A binder for this site had to solve two chemical problems at once. The target, an RNA-binding S4 domain-containing protein from Tistrella, presented strands and loops in which arginines and hydroxyl groups lay among aliphatic side chains, and beside them a largely nonpolar helical stretch rich in alanine. The task was to cover the hydrocarbon without leaving polar groups buried and unpartnered. All structures and binding changes described here were predicted by computation, and none was observed in an experiment.

Target sequence: MLPTDDLALTAGVDAGRQRLDKWLWCARFYKSRTQAARLCADGLIRLNRMPVTKAAQMVKPGDVLTFSWGNRIRVVQVARLAERRGPAEEARGLYTDLRPVATAAPMLAETAATPA

Starting binder sequence: SEEAFRNRLLMNAFIMGVNIARNAVKKNGKLKKAARFFKKVIKALEKLADENDGMVSKKMVKELLEKLAGKDKLNRRLAKKFFEFYEMIKKALQ

The two are predicted to dock like this:
């Protein structure tokens, strides 16, 4: 008999967390873990309410991520941790998309460049 | 509560959008003044959200942006655009 829900083992195991850079890569938001690290350095990833300052940050199911993706703002909730970077269908199962928001970042940058 | 959660999403997305724009502005050395204002806005928004977790109102955002802009013409124009952006995100998350 196999556990159906894949219950996390609680006997001294911290198995409910995974590095953010790996998770983002497995979820196919970025092509490399290096891209994820760069976004952290630029303040372009937030975990729950806080900016992420390092790609080694850990995440767990239920965490909410807000991040820059293709000049858009993505808001996702972690549904599962990843065992591997699988095909796109498997990757989409790792999160719930809470509503992507188009950014007006070019408009804000253009305003900064325009004399009064 | 659900309102607090949605408010946190709103503030996170707003701050993220300002950060994206700041990174674009930082690349232009002629825009140092604007880049400093973006950084000032980001820091102030982070503090506002931290101190008022889940309870940041539209009025609080508007008043903060106006205070930070002061009398500077460019900063006042930017503050108006930041607030327009905030309202766009708020509507998109409804």
């Amino acid at each position: 008999m196999l556990p159906t829900d894949d219950l996390a083992l609680t006997a001294g195991v911290d198995a409910g967390r995974q590095r953010l850079d790996k998770w983002l890569w497995c979820a196919r938001f970025y092509k490399s873990r290096t891209q994820a690290a760069r976004l952290c350095a630029d303040g372009l990833i937030r975990l729950n309410r806080m900016p992420v300052t390092k790609a080694a940050q850990m995440v767990k199911p239920g965490d909410v991520l807000t991040f820059s993706w293709g000049n858009r703002i993505r808001v996702v909730q972690v549904a599962r941790l990843a065992e591997r970077r699988g095909p796109a269908e498997e990757a989409r199962g790792l999160y719930t998309d809470l509503r992507p928001v188009a950014t007006a970042a070019p408009m804000l940058a253009e305003t900064a460049a325009t004399p009064a | 509560s659900e309102e607090a959660f949605r408010n946190r999403l709103l503030m996170n997305a707003f701050i993220m959008g300002v950060n994206i724009a700041r990174n674009a502005v930082k690349k232009n050395g002629k825009l140092k003044k604007a880049a400093r204002f973006f950084k000032k806005v980001i820091k102030a928004l982070e503090k506002l959200a931290d101190e008022n977790d889940g309870m940041v109102s539209k009025k609080m955002v508007k008043e903060l942006l106006e205070k930070l802009a002061g009398k500077d013409k460019l900063n006042r124009r930017l503050a108006k655009k930041f607030f327009e952006f905030y309202e766009m995100i708020k509507k998109a998350l409804q």

The binder's first helix laid Asn12, Met16 and Ile20 against the target's strands. Its second helix supplied Glu46, which formed a salt bridge with target Arg46, and its fourth rested on the target's helical stretch around Leu108 and Thr111. Each mutant was made from the baseline, the best design up to that point, and compared with it.

The substitution p.Ile20Tyr greatly worsened predicted affinity for the target. Ile20, in the binder's first helix, had rested against target Ser68 and Ala105, between a strand and the helical stretch. The mutant could not be placed reliably on the target, so its contacts were unknown, although an aromatic ring may have been too bulky for that junction.

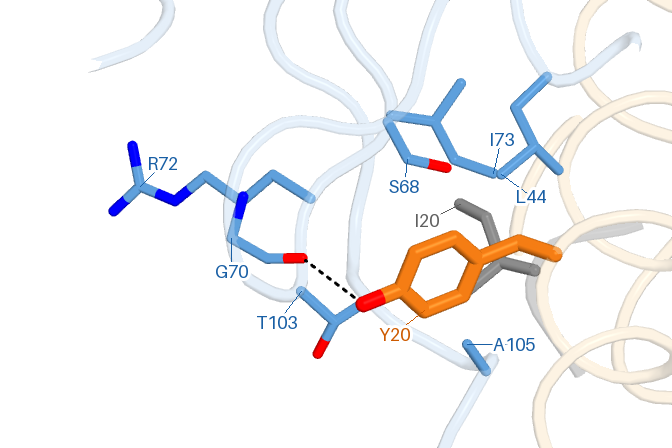
The p.Ile20Tyr site, with the old side chain in gray, the new one in orange, and target residues including Ser68 and Ala105 in blue. Each close-up shows one of several predicted models, with close polar atoms joined by dashes; the text counts only contacts that most of the models share.

The bottom line on p.Asn12Tyr was far poorer predicted binding. From the first helix, Asn12 had hydrogen-bonded to target Arg46 and the backbone of Asn48 while touching Thr66. No dependable arrangement emerged with tyrosine. A short amide can both donate and accept hydrogen bonds close to the helix, a geometry that tyrosine's distant hydroxyl probably could not reproduce.

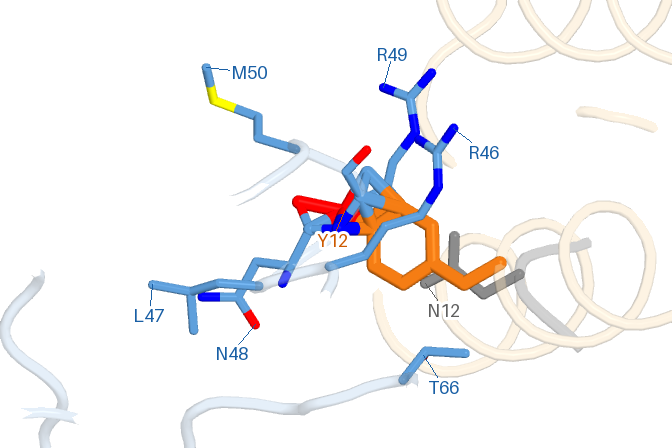
The p.Asn12Tyr site beside target Arg46, Asn48 and Thr66.

On this target, p.Ile20Ala was a probable severe impairment, according to the model. The complex was too uncertain to show what replaced the isoleucine's contacts with target Ser68 and Ala105, but a methyl group would be expected to leave space unfilled. Since both a larger and a smaller residue had fared badly, the position appeared to need something near isoleucine's size and shape.

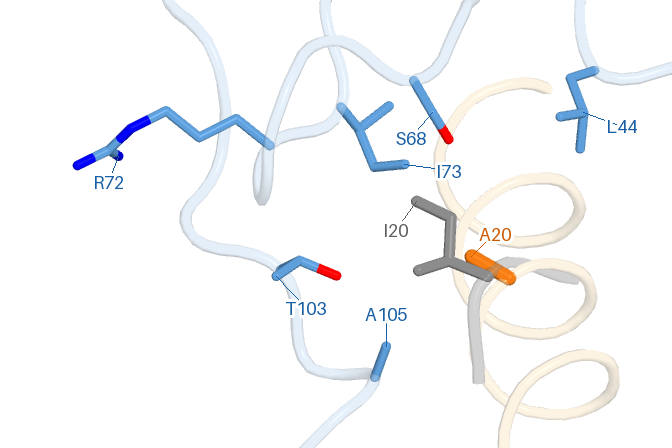
The p.Ile20Ala site among target Leu44, Ser68, Ile73 and Ala105.

With p.Ala13Leu, computed affinity fell steeply. Ala13 of the first helix had only grazed target Thr66 and Ile73, and the leucine mutant had no trustworthy bound position. Its branched side chain may have fitted poorly against the strands, but there were no new contacts from which to judge.

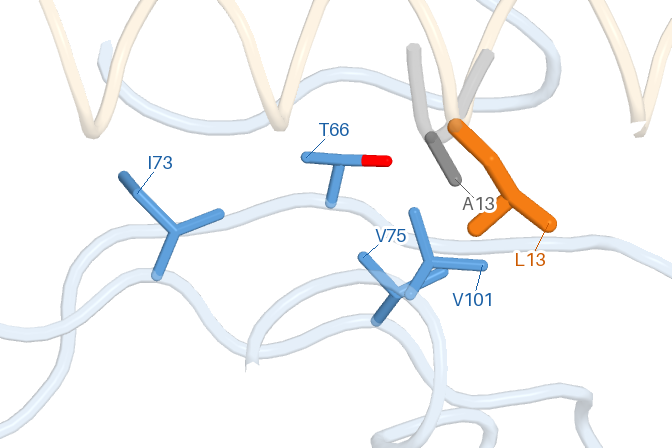
The p.Ala13Leu site facing target Thr66, Ile73, Val75 and Val101.

The verdict on p.Gly17Pro was much weaker predicted binding. Binder Gly17 had made glancing contact with target Ile73, Thr103, Ala105 and Leu108, whereas the mutant's placement remained unresolved. Proline lacks the backbone hydrogen needed for helical bonding and adds a rigid ring, so it could have distorted the first helix, crowded the target, or both.

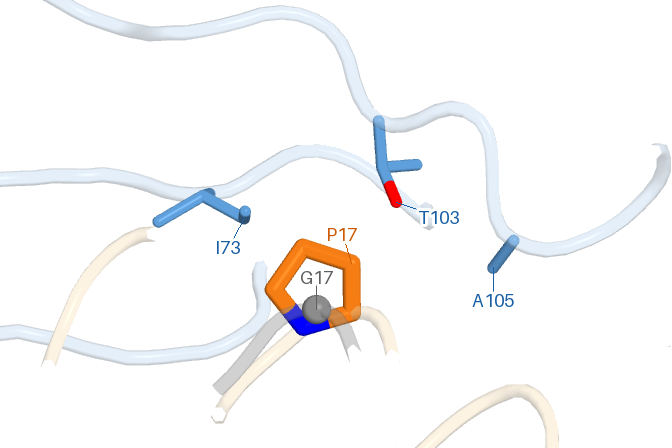
The p.Gly17Pro mutant laid onto the earlier design's pose, near target Ile73, Thr103 and Ala105.

For p.Met16Tyr, the calculation indicated a probable impairment. Met16 lay midway along the first helix, touching target Leu44, Ile45, Arg46, Thr66, Phe67 and Ile73. Tyrosine kept much of this packing and added hydrogen bonds to target Ser68 and the backbones of Leu44 and Ser68. However, it no longer packed against Leu44 or Ile45, and binder Arg8 and Asn12 lost packing while Phe5 and Leu9 gained some. Flexible methionine seemed to suit this surface better than a rigid ring, even one that made hydrogen bonds.

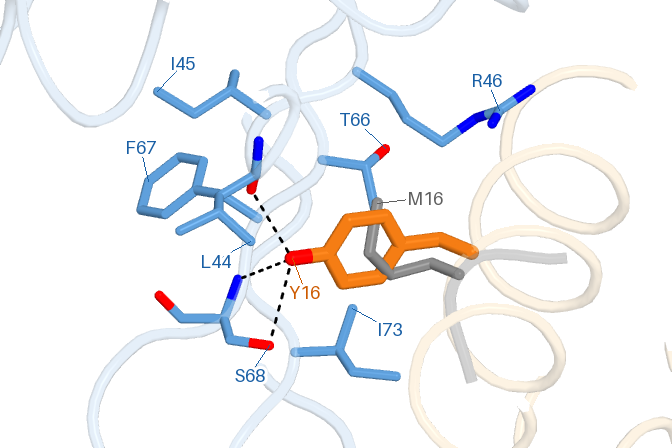
The p.Met16Tyr site over target Leu44, Arg46, Thr66, Ser68 and Ile73.

The substitution p.Ala13Gln improved predicted affinity, and this mutant became the baseline. Where alanine had scarcely reached target Thr66 and Ile73, glutamine packed against Val75. Elsewhere, binder Asp50 gained a salt bridge with target Arg49, while binder Leu93 and Gln94 lost contacts with target Val101 and Arg99, respectively. Given the leucine result, added size was not enough, and a slender chain with a polar tip was the likelier advantage.

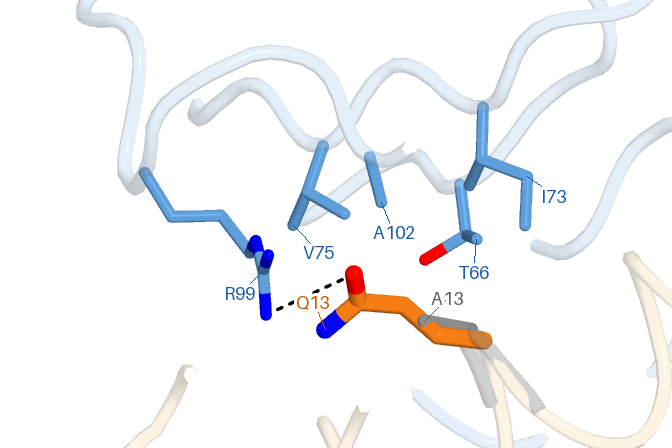
The p.Ala13Gln site near target Thr66, Ile73 and Val75.

The net result of p.Arg8Met was stronger predicted binding, and it was carried forward with Gln13. Arg8, early in the first helix, had lain against target Arg49, bringing two positive charges together. Methionine kept that contact and also reached target Asn48 and Val64, so relief of repulsion and wider packing were both plausible causes. Binder Gln13 also gained a hydrogen bond to the backbone of target Val101, against which binder Ile89 and Ala92 now packed. These gains apparently outweighed several losses, including the salt bridge from binder Asp50.

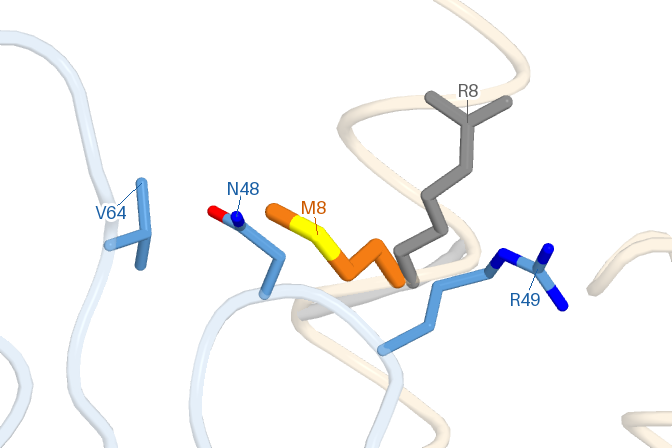
The p.Arg8Met site beside target Asn48, Arg49 and Val64.

Against this new baseline, p.Met88Leu was computed to be a probable wash and was not kept. Met88 in the fourth helix had leaned on target Ala102, which the shorter leucine only brushed. Close packing there seemed to contribute little.

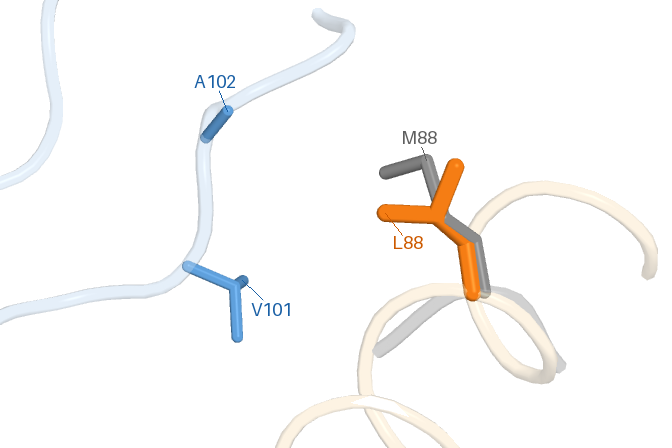
The p.Met88Leu site next to target Val101 and Ala102.

With p.Gly17Asp, predicted affinity dropped sharply. Glycine had lightly touched target Ile73 and Leu108, while aspartate pressed against Ile73. Binder Gln13 lost its packing with target Val75, and binder Ile20 with target Ser68 and Asn71, although binder Asn12 gained a hydrogen bond. A carboxylate is costly to strip of water beside hydrocarbon. Together with the proline result, the disturbed neighbours also suggested that the first helix had little room for a side chain here.

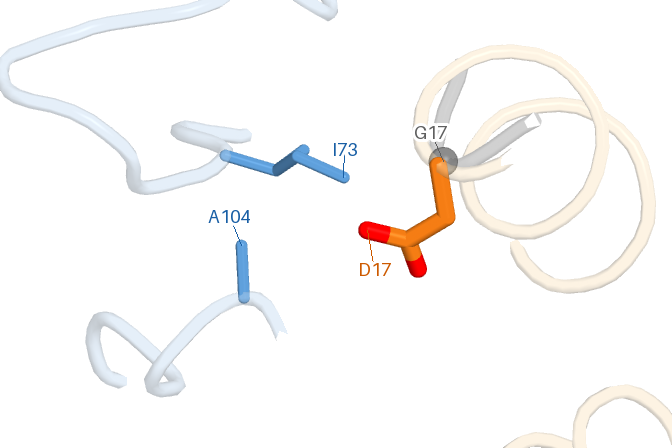
The p.Gly17Asp site near target Ile73 and Ala104.

The bottom line on p.Leu78Val was essentially unaffected predicted binding, so the baseline stood. Leu78 in the fourth helix had covered target Thr111 and Ala112, and valine retained only Ala112. Binder Val25, Leu31 and Phe38 also lost packing against the helical stretch, while binder Arg77 gained some with target Thr114. This region appeared to tolerate a looser fit.

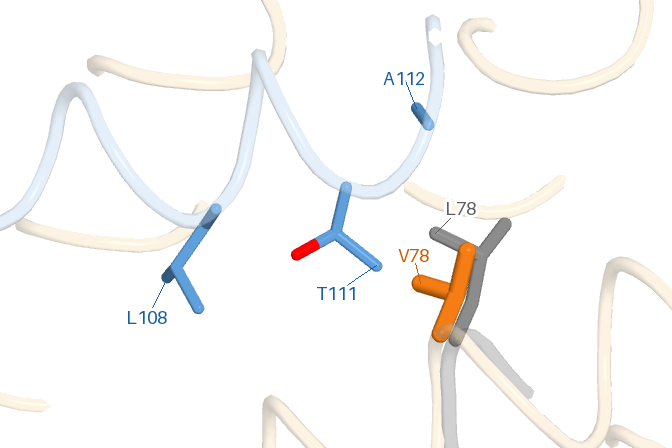
The p.Leu78Val site against target Leu108, Thr111 and Ala112.

On the target, p.Glu46Asp was modelled as probably neutral and was not adopted. Both acids reached from the second helix to form a salt bridge with target Arg46 and touch Pro51. The charge pairing survived the loss of a methylene group, though its importance remained untested because both residues were negative.

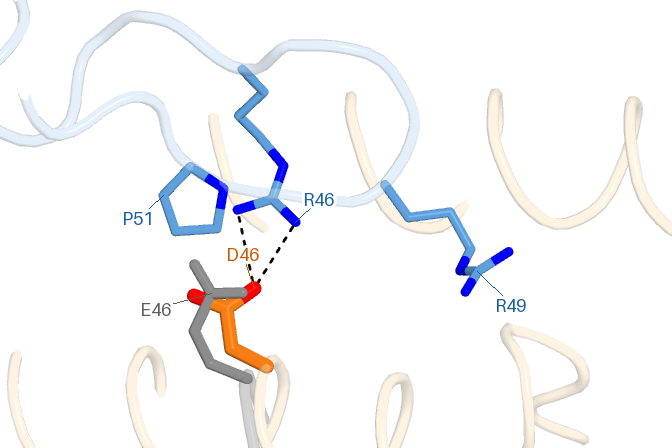
The p.Glu46Asp site beside target Arg46, Arg49 and Pro51.

The substitution p.Ile15Tyr maintained predicted affinity, leaving the baseline unchanged. Like isoleucine, tyrosine at this first-helix position lay against target Arg46, whose long side chain can accommodate aliphatic or aromatic neighbours. New contacts from binder Met16 to target Ser68 and from the binder's Asp53 backbone to target Arg49 brought no evident benefit.

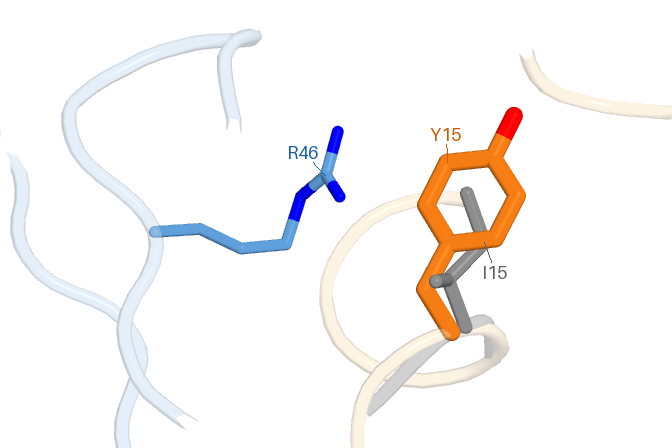
The p.Ile15Tyr site alongside target Arg46.

The verdict on p.Asn19Val was poorer predicted binding. Asn19 in the first helix had touched target Gly43 and hydrogen-bonded to its backbone, whereas valine merely skimmed Asp42, Gly43 and Leu44. Binder Asn23 and Gln13 also lost their hydrogen bonds to the backbones of target Asp42 and Val101, and binder Ile20 left target Asn71. This mutant alone could not separate the loss of the amide from the effect of introducing valine.

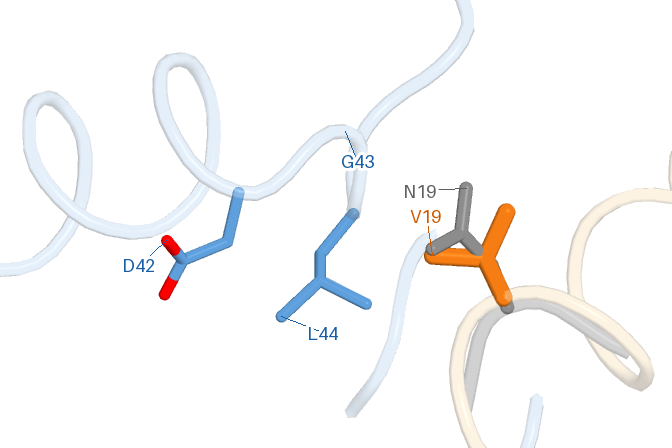
The p.Asn19Val site by target Asp42, Gly43 and Leu44.

For p.Ala49Pro, the prediction was a probable wash, and alanine was retained. Ala49 in the second helix had been only marginally in touch with target Arg49, and proline made no consistent contact. Any local distortion was presumably too peripheral to disturb the interface.

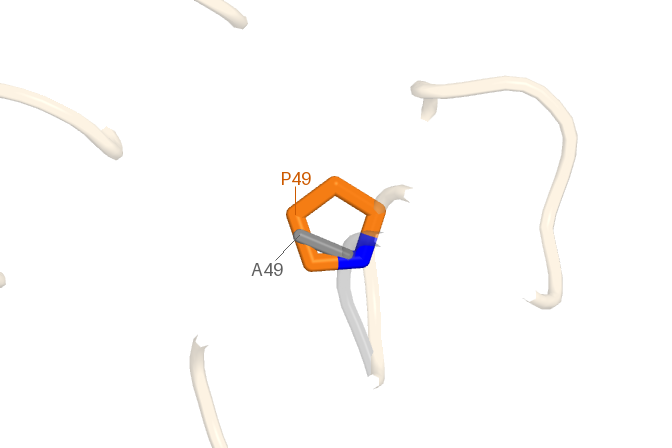
The p.Ala49Pro site, with no target residue close enough to be drawn.

With p.Arg77Ile, computed affinity held about level and the baseline stayed. Arg77 in the fourth helix had hydrogen-bonded to the backbone of target Thr114. Isoleucine only grazed target Thr111, Pro115 and Ala116, while binder Leu74 picked up packing with Pro115. Either that contact compensated, or a hydrogen bond so near the target's chain end was worth little.

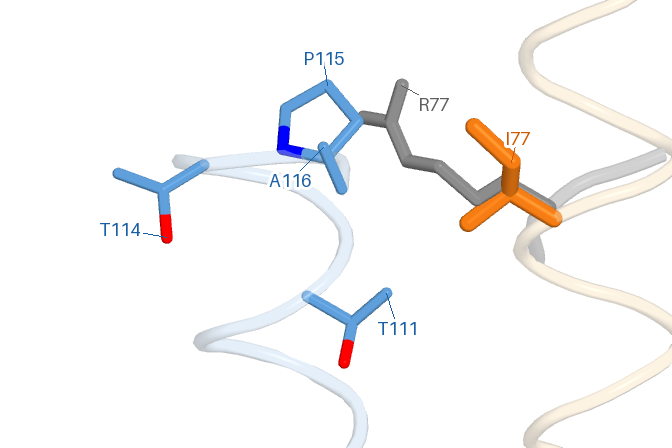
The p.Arg77Ile site near target Thr111, Thr114, Pro115 and Ala116.

The net result of p.Asn19Ala was little change in predicted binding, and it was not carried forward. Alanine gave up the hydrogen bond to target Gly43 and hardly reached Gly43 or Leu44, yet the bonds from binder Asn23 and Gln13 survived. The missing amide was therefore unlikely to explain the valine result by itself. More plausibly, valine's branching next to the backbone suited the helix or its approach to the target poorly.

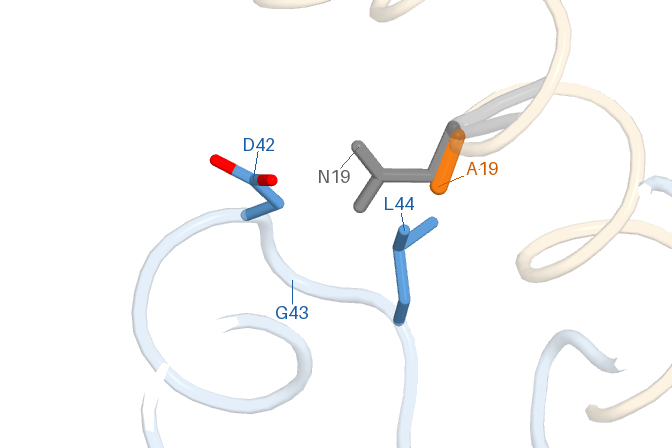
The p.Asn19Ala site by target Asp42, Gly43 and Leu44.

On the target, p.Gln13Arg was predicted to make little difference, and glutamine remained. Gln13 had packed against target Val75 and bonded to the Val101 backbone. Arginine lay along Ile73, Val75 and Val101 and bonded to the Arg99 backbone instead. Binder Ile20 exchanged some partners, and binder Phe85 lost contact with target Leu108. The result supported the inference that position 13 favored a flexible stem ending in a hydrogen-bonding group.

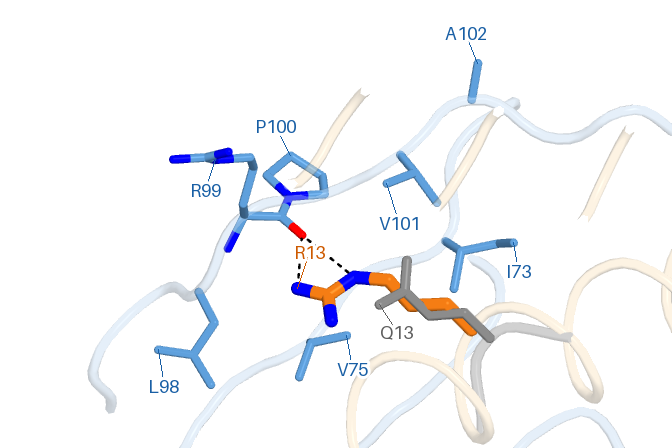
The p.Gln13Arg site among target Ile73, Val75, Arg99 and Val101.

The best design overall was p.Arg8Met+p.Ala13Gln, which had a confidently modelled interface and was predicted to bind far better than the starting binder.

Final binder sequence: SEEAFRNMLLMNQFIMGVNIARNAVKKNGKLKKAARFFKKVIKALEKLADENDGMVSKKMVKELLEKLAGKDKLNRRLAKKFFEFYEMIKKALQ

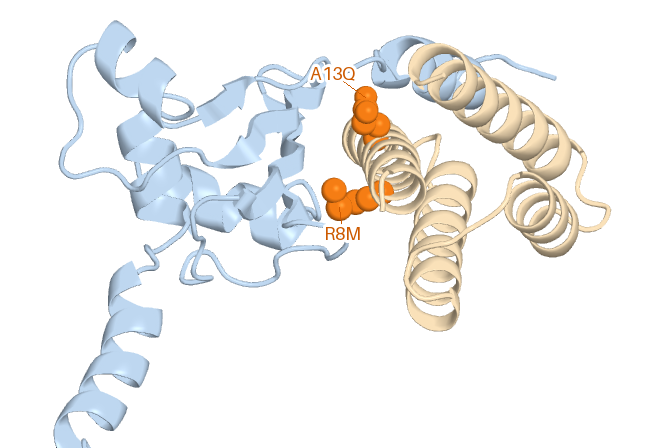
The whole final complex, with the target in pale blue, the binder in pale orange, and the substituted Met8 and Gln13 side chains as orange spheres.

Taken together, the predictions favored a binder whose first helix fitted closely against the target's strands. Along that helix they preferred an uncharged, flexible methionine at position 8 beside target Arg49, a short amide at 12, and a long, polar-tipped glutamine or arginine at 13. Methionine at 16, glycine at 17 and isoleucine at 20 completed the fit. Nonpolar residues of the fourth helix covered the target from Val101 to Ala112, and an acid at binder position 46 paired with target Arg46, but the substitutions tried in those regions and at position 15 made little difference. The choices to avoid, by the same predictions, were tyrosine at 12, 16 or 20, alanine at 20, leucine at 13, proline or aspartate at 17, valine at 19, and an arginine at 8 facing the target's own positive charge.